Nanobody variants against MraZ

The target is the transcriptional regulator MraZ.

Target sequence: MGRRFRGESHHKVDSKGRVSIPASFRRVLEASDPNWQPGDAPELVIVYGDHRRQYLECYTMEAIEEVDAKIAALPRGSKGRKILERIFNGQSLPTTVDETGRLVLPAKLRQKIDLDKEAFFIASGDTFQIWKPETYEEVEMAEAEKLMDELPDDFDPLEFLDGAGGA

Starting nanobody, numbered sequentially along the chain: QVQLVESGGGLVQPGGSLRLSCAASGSFYVFLIMGWYRQAPGEQRESVASMDMKGKTNYADSVKGRFTISRDNAKNTVALQMNSLKPEDTAVYYCHALAFHRGIVTQYWGQGTQVTVSS

A model of the two together, with the target as the first chain:
């Protein structure tokens, strides 16, 4: 069972697609790779094939191996297995964090999420996500507006701490 | 994490005016509602005014027509213009925010600022 990523941050992206990752995220990649030793580049897999997502999902080696095992347990030749193999095996990028703590995002992946000079990194349990910051803000704003539209006209804001807003 | 910092309280004569301001930190948060509560000694904290992210306002009956709430969403600030102040408006005023982040809603409170309306 691998360690979990925590936190969020903004990082500059240079003209070649290099971006520093949080030091804590690098440590999770190392801790969640059974083959990693001091001196090795930390390894990860970037999954970019889910067209519904406007972000890149970055897996530790343990996390992607668990996904691979679940896919392999599906019936051979099934439609669901074929779709998942295309996403997780075909449209994914095994890569490393370099000795300066930077990740190289190829132009294809940057174009996929419309990335410019800044990336937003956010933890998602045993994976982390890379977003265009403006896209993330738009998605968060839309979710917040939807929540407010679903609340009764007379709701009491003070009730939210106990989950009452979900009613 | 969000921190709310109030300013603008003080001592004022009846009929006078004060403007309270509150700034919210937290560049990753959407502030669903920002507003003001107040508490006089020995009394329960009560809602004074609030404004949601779409600009809808709510005022306590006791302050309607005298107090005006405003928000600057770009700076994540909320202000309360208090006109025609009365001794019964004397209280500690607290900034309040309902903040959204990644599907989780959390309440935040300021430290409070004293407003005293007295001759």
């Amino acid at each position: 069972m691998g360690r979990r990523f925590r936190g969020e941050s903004h990082h500059k992206v240079d003209s070649k697609g290099r971006v520093s990752i949080p030091a804590s995220f690098r440590r999770v990649l190392e801790a969640s790779d059974p083959n990693w030793q001091p001196g090795d580049a930390p390894e990860l897999v970037i999954v970019y094939g889910d067209h519904r997502r406007q972000y890149l999902e970055c897996y530790t080696m343990e996390a992607i191996e668990e996904v691979d095992a679940k896919i392999a347990a599906l019936p051979r030749g099934s439609k669901g297995r074929k779709i998942l193999e295309r996403i997780f095996n075909g449209q994914s990028l095994p890569t490393t964090v370099d000795e300066t703590g930077r990740l190289v995002l190829p132009a294809k992946l940057r174009q996929k999420i419309d990335l410019d000079k800044e990336a937003f990194f956010i933890a998602s349990g045993d994976t982390f996500q890379i977003w265009k910051p403006e896209t993330y803000e738009e998605v968060e704003m839309a979710e917040a507006e939807k929540l407010m539209d679903e609340l009764p006209d007379d709701f009491d804001p003070l009730e939210f701490l106990d989950g009452a807003g979900g009613a | 994490q969000v921190q709310l910092v109030e300013s603008g309280g003080g001592l004022v004569q009846p009929g006078g005016s004060l403007r309270l301001s509150c700034a919210a930190s937290g560049s990753f948060y959407v502030f669903l509602i920002m507003g003001w509560y107040r508490q006089a000694p020995g009394e329960q904290r009560e809602s004074v005014a609030s404004m949601d992210m779409k600009g809808k306002t709510n005022y306590a009956d006791s302050v309607k027509g005298r107090f005006t709430i405003s928000r600057d969403n770009a700076k994540n600030t909320v202000a309360l213009q208090m006109n025609s102040l009365k001794p019964e408006d004397t209280a500690v005023y607290y900034c309040h925010a309902l903040a959204f982040h990644r599907g989780i809603v959390t309440q935040y409170w300021g430290q409070g600022t004293q407003v005293t309306v007295s001759s």

All structures and binding outcomes here are computed predictions, and none comes from an experiment.

1. What do M53G, F100L and V105L do to the starting design, our first reference? The binder's Met53, in CDR2, lies against target Ala144, Glu145 and Met148. In CDR3, Phe100 touches target Glu140, Glu143, Ala144 and Leu147, and Val105 meets target Phe160. Prediction: The effect is strongly negative. No reliable complex emerges. Lost packing on the target helix is a plausible cause, but no single substitution can be blamed.

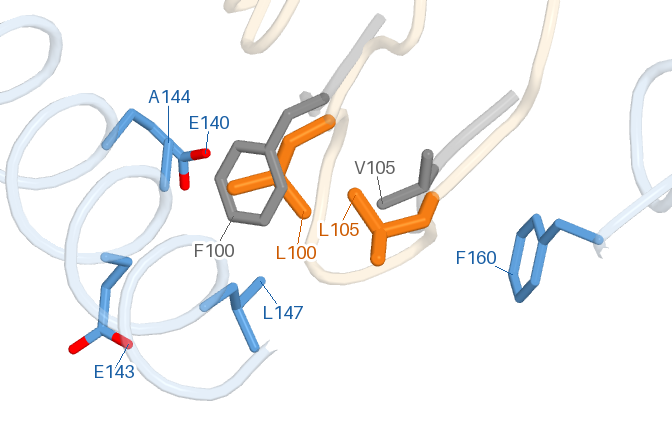
F100L and V105L near target Glu143, Ala144, Leu147 and Phe160, with old side chains gray, new ones orange and target residues blue. In every panel, a dashed line is a polar contact in that particular model; the text counts only contacts that most of the models share.

2. What follows from H101R, where the binder's CDR3 histidine hydrogen-bonds to Glu8 on a target strand? Prediction: The effect is positive, and this variant becomes the reference. Arg101 forms a salt bridge with Glu8, probably a better match because arginine stays charged while histidine is mostly neutral. Elsewhere, binder Asp52 gains contact with target Met148, and binder Phe100 loses target Glu140.

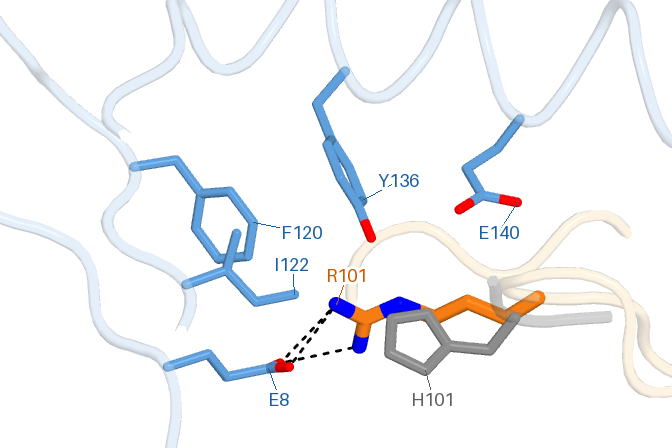
H101R with target Glu8, Tyr136 and Glu140.

3. How does Q107G fare? The binder's Gln107, in CDR3, rests on target Leu158 and hydrogen-bonds to its backbone. Prediction: The effect is neutral, so the reference stays. Gly107 bonds backbone to backbone with target Leu161 and Gly163, and binder Tyr108 now touches Gly163. These gains may offset the missing side chain.

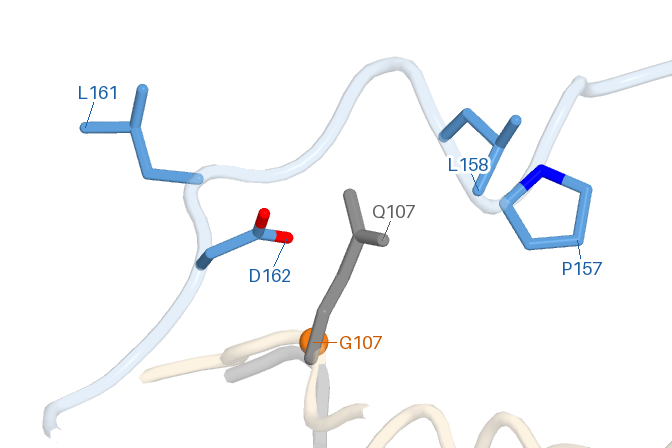
Q107G beside target Pro157, Leu158, Leu161 and Asp162.

4. Does D52N matter, given that the binder's Asp52 in CDR2 leans on target Met148? Prediction: Essentially no change results, and the substitution is not kept. Asn52 makes the same contact, suggesting that it does not depend on charge.

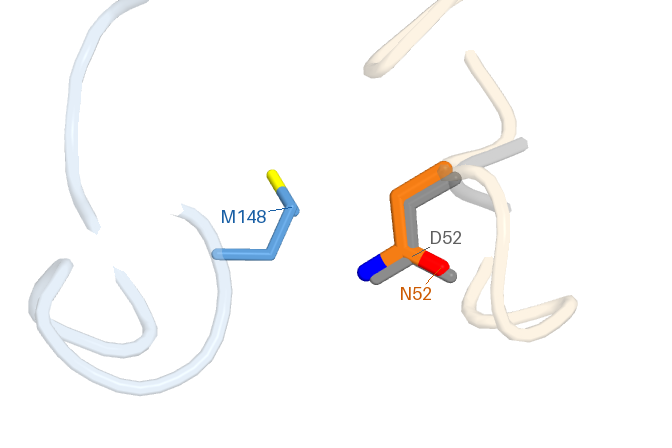
D52N next to target Met148.

5. What about L32E, F100M and V105W together? The binder's Leu32, in CDR1, covers target Ala144 and Met148. Its Phe100 touches target Glu143, Ala144 and Leu147, and its Val105 touches target Phe160 and Gly166. Prediction: A large negative effect rules this variant out. It cannot be placed on the target with confidence. Burying glutamate against nonpolar residues could be costly, though the other substitutions may contribute.

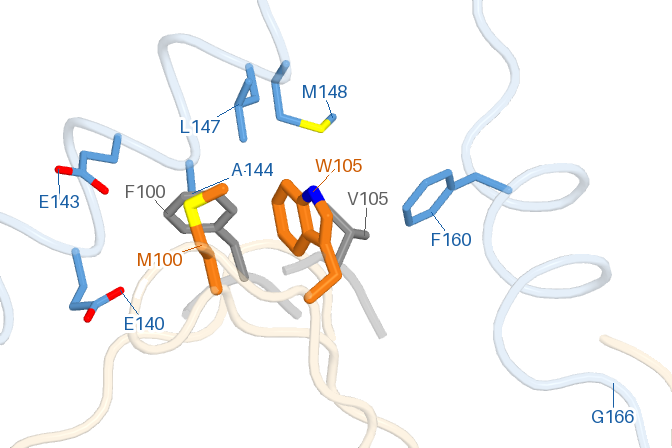
F100M and V105W among target Glu143, Ala144, Leu147 and Phe160.

6. What happens with F28L? The binder's Phe28, in CDR1, nestles among target His10 and Phe120 on strands and Pro133, Tyr136 and Glu137 on a helix. Prediction: The effect is negative. Leu28 only grazes His10, and binder Asp52 loses target Met148. Leucine is hydrophobic but apparently cannot span this aromatic-rich site as a flat ring does.

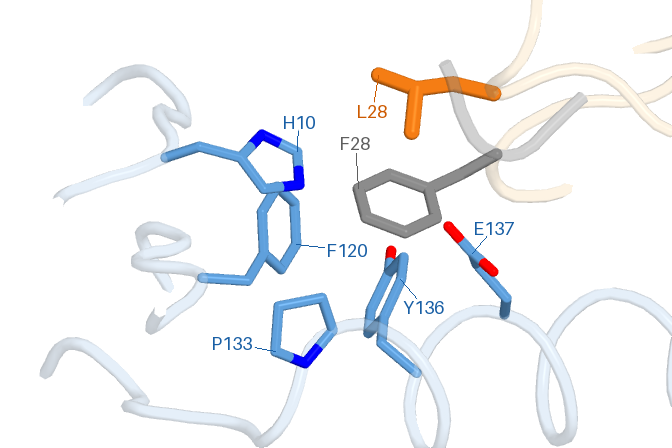
F28L with target His10, Phe120, Pro133, Tyr136 and Glu137.

7. How does G103V affect CDR3, where the binder's glycine just brushes target Gly166 and Ala167? Prediction: This one comes out negative. Val103 finds no lasting partner on the target. The contacts explain little, although a branched side chain might restrict the loop.

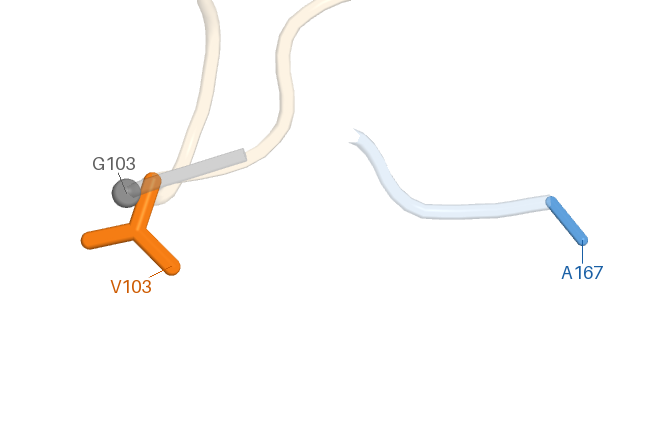
G103V near target Ala167.

8. What comes of combining F28W, F100G and R101D? The binder's Phe28 occupies the site around target Phe120 and Tyr136, its Phe100 lies on target Glu143, Ala144 and Leu147, and its Arg101 pairs with target Glu8. Prediction: The combined effect is strongly negative. No dependable binding arrangement is found. Glycine removes a packing surface and aspartate would likely repel Glu8, so tryptophan at position 28 cannot be judged separately.

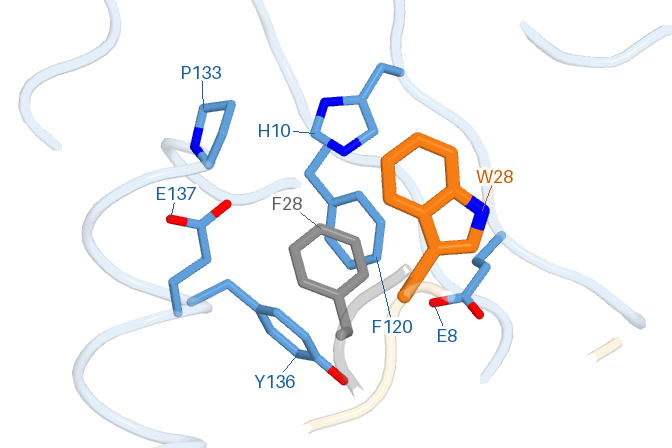
F28W with target His10, Phe120, Pro133 and Tyr136.

9. What does V30Y do? The binder's Val30, in CDR1, sits against Glu140, Met141 and Ala144 on the target helix. Prediction: The effect is negative and large. The model no longer settles on a complex, perhaps because tyrosine is too bulky for a position so close to the helix.

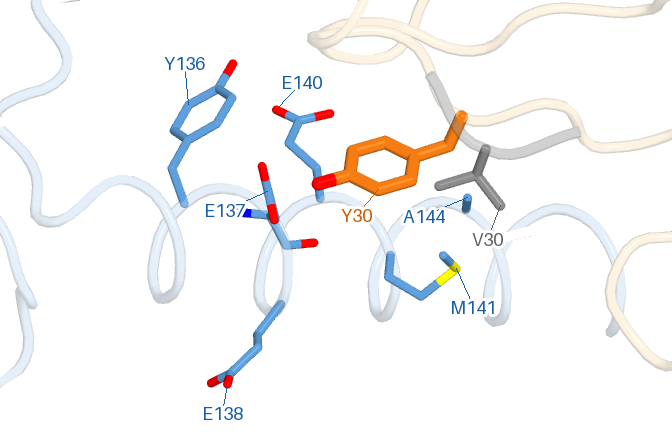
V30Y facing target Glu140, Met141 and Ala144.

10. And L32Y, at the binder leucine that covers target Ala144 and Met148? Prediction: Here too the effect is strongly negative. The variant has no trustworthy placement. This nonpolar patch seems suited to a moderate aliphatic side chain, and a rigid ring with a hydroxyl may not fit.

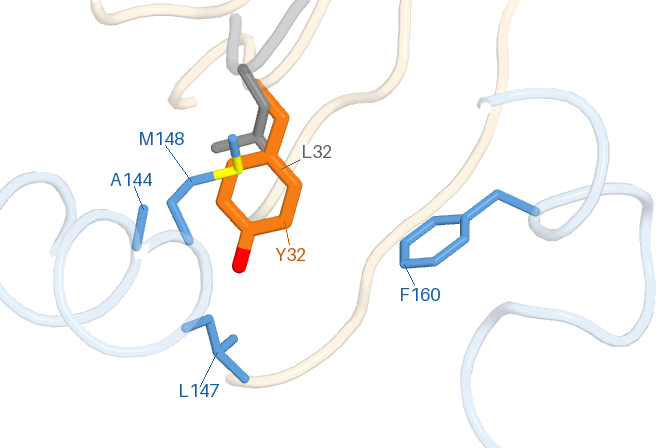
L32Y facing target Ala144, Leu147 and Met148.

11. How do V30I, D52L and F100L act together? The binder's Val30 touches target Glu140, Met141 and Ala144, its Asp52 touches target Met148, and its Phe100 touches target Glu143, Ala144 and Leu147. Prediction: They have a large negative effect. No convincing complex forms. All these positions face the same helix, so modest changes in shape may add up.

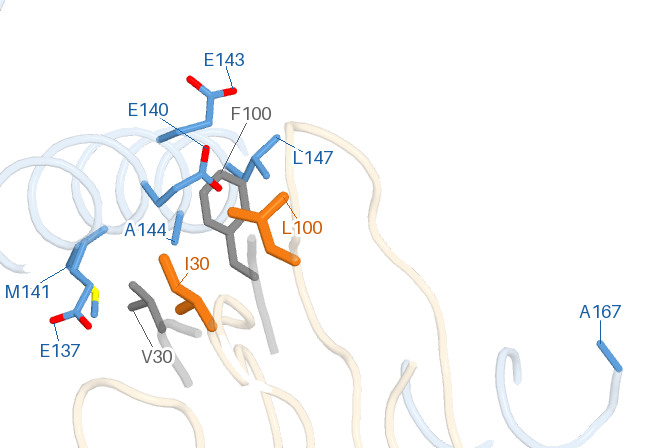
V30I and F100L along target Glu140, Met141, Ala144 and Leu147.

12. What does F100L do alone, replacing the binder ring that lies on target Glu143, Ala144 and Leu147? Prediction: Its effect is negative. Leu100 keeps Glu143 and Ala144 but no longer reaches Leu147, which probably weakens the hydrophobic packing. The loss is smaller than in variants 1 and 11, suggesting that their other substitutions also mattered.

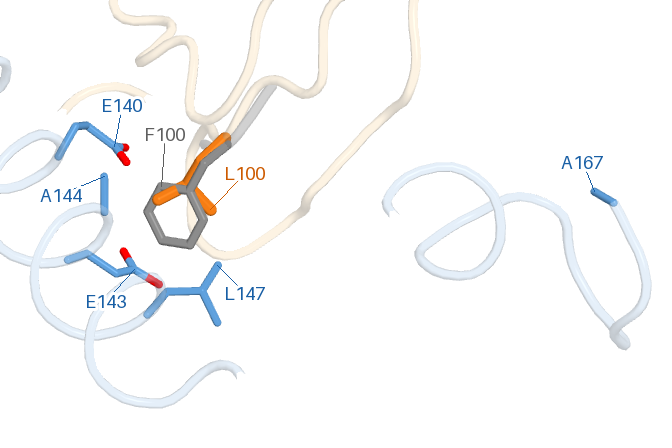
F100L with target Glu143, Ala144 and Leu147.

13. What results from G103F, at the binder glycine that skims target Gly166 and Ala167? Prediction: The effect is strongly negative. Phe103 rests on target Glu143, while binder Asp52 loses target Met148 and binder Lys56 loses a hydrogen bond to the backbone of target Asp153. A nonpolar ring is a poor partner for glutamate, and it may shift the whole binder.

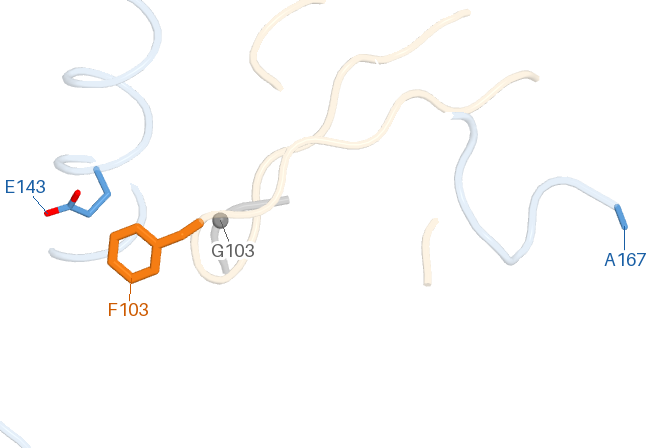
G103F with target Glu143 and Ala167.

14. How does D52F change things where the binder's aspartate meets target Met148? Prediction: A negative effect leaves the reference in place. Phe52 still touches Met148, but binder His96 and Gln107 lose their packing and hydrogen bond, respectively, with target Leu158, and binder Leu98 loses target Pro157. The added bulk may push CDR3 off that stretch.

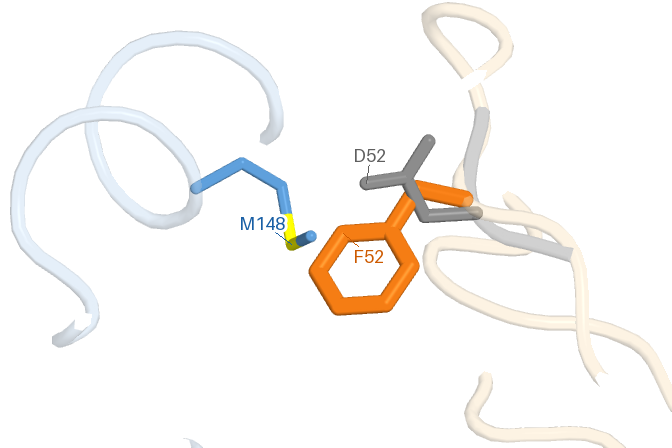
D52F next to target Met148.

15. What is the effect of Q107N, which shortens the binder side chain that touches target Leu158 and bonds to its backbone? Prediction: It is positive, and the new reference carries H101R and Q107N. Asn107 hydrogen-bonds to the backbone of target Pro157 and Phe160, pairs its own backbone with target Leu161 and Gly163, and touches target Asp162. Binder His96 loses target Leu158. The shorter amide appears to allow the backbone pairing seen with glycine while adding bonds of its own.

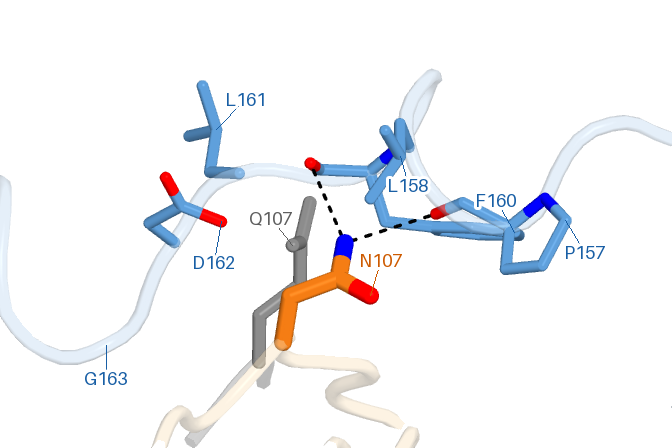
Q107N along target Pro157, Phe160, Leu161, Asp162 and Gly163.

16. What does L98R bring? The binder's Leu98, in CDR3, fits against target Phe155, Pro157 and Phe160. Prediction: The effect is negative. Arg98 retains only Phe160. Binder Val105 loses that same residue, and binder Asn107 loses its bonds to target Pro157 and Phe160. A charge in this hydrophobic cluster probably unsettles its neighbors too.

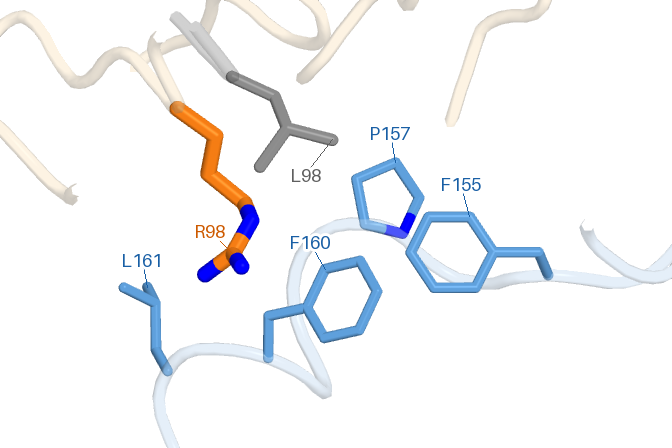
L98R with target Phe155, Pro157 and Phe160.

17. What happens when F28G removes the binder ring from among target His10, Phe120, Pro133, Tyr136 and Glu137? Prediction: The result is negative. Gly28 makes no persistent contact. Taken with F28L, this suggests that the site needs a broad side chain to fill it.

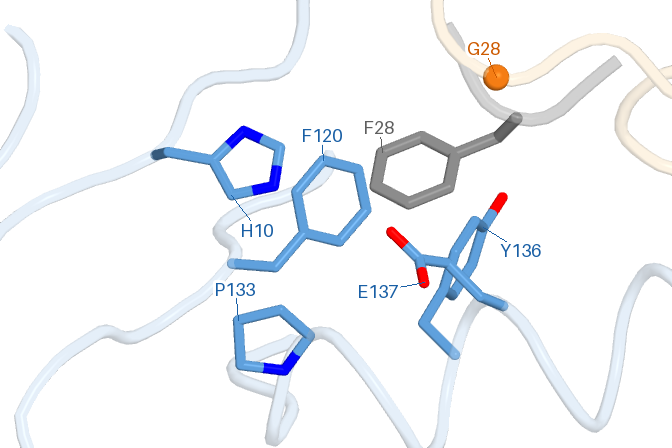
F28G with target His10, Phe120, Pro133, Tyr136 and Glu137.

18. How do R102S, G103R and N107G combine in CDR3? The binder's Arg102 touches target Ile122 and bonds through its backbone to target Glu140, while its Gly103 has no stable contact. Its Asn107 bonds to the target backbone at Pro157, Phe160, Leu161 and Gly163 and touches Asp162. Prediction: Together they have a positive effect and become the reference. Ser102 gives up Ile122 but keeps the backbone bond to Glu140 and adds another through its side chain. Arg103 forms a salt bridge with target Glu143, and Gly107 retains only the backbone pairing with Leu161 and Gly163. Binder His96 regains target Leu158, and binder Arg101 bonds to target Tyr136. A better match to the acidic helix may explain the gain, but no variant isolates these substitutions on this reference.

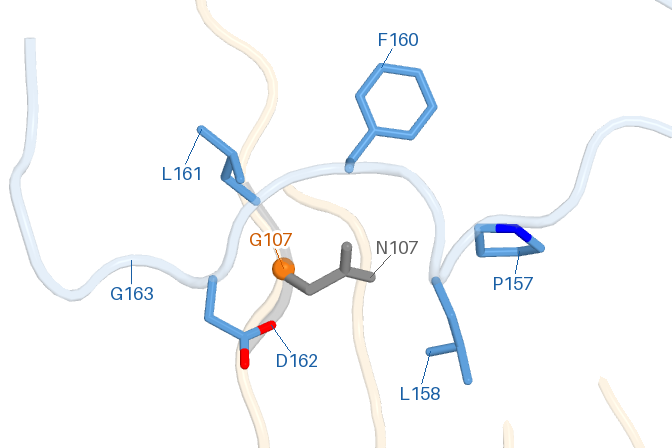
N107G along target Pro157, Phe160, Leu161 and Gly163.

Variant 18 is the best design overall, with a confidently modelled interface and a large positive predicted effect relative to the start. It carries H101R, R102S, G103R and Q107G.

Final sequence: QVQLVESGGGLVQPGGSLRLSCAASGSFYVFLIMGWYRQAPGEQRESVASMDMKGKTNYADSVKGRFTISRDNAKNTVALQMNSLKPEDTAVYYCHALAFRSRIVTGYWGQGTQVTVSS

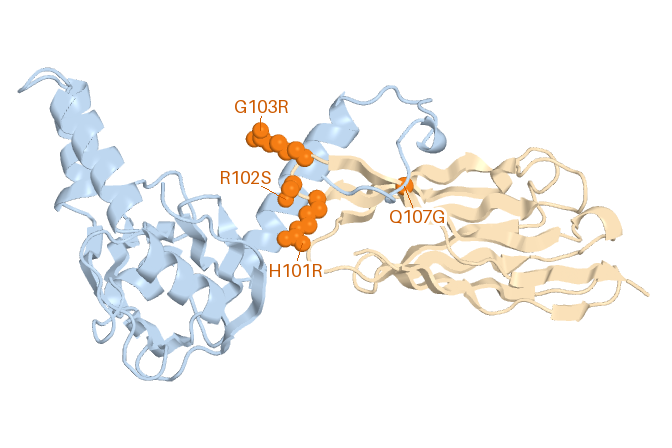
The final complex, with the target pale blue, the binder pale orange and side chains that differ from the start as orange spheres.

What does MraZ want from a binder? The predictions favor a closely fitted hydrophobic core. Binder Phe28 fills the site around target Phe120 and Tyr136. Binder Val30, Leu32, Met53 and Phe100 line the target helix around Ala144 and Met148, while binder Ile33, Tyr37, Leu98, Val105 and Trp109 cover target Phe155, Pro157, Leu158 and Phe160.

Around that core, they favor partners for the target's acidic residues: binder Arg101 for Glu8 and, with less direct evidence, Ser102 for Glu140, Arg103 for Glu143 and the unchanged Lys54 for Asp149. Binder position 107 suits asparagine or glycine, both of which allow backbone pairing with target Leu161 and Gly163, and position 52 accepts aspartate or asparagine.

The binder changes that the predictions disfavor are shrinking Phe28 or Phe100, placing aromatic rings at 30, 32 or 52, putting arginine at 98, and adding a hydrophobic side chain at 103.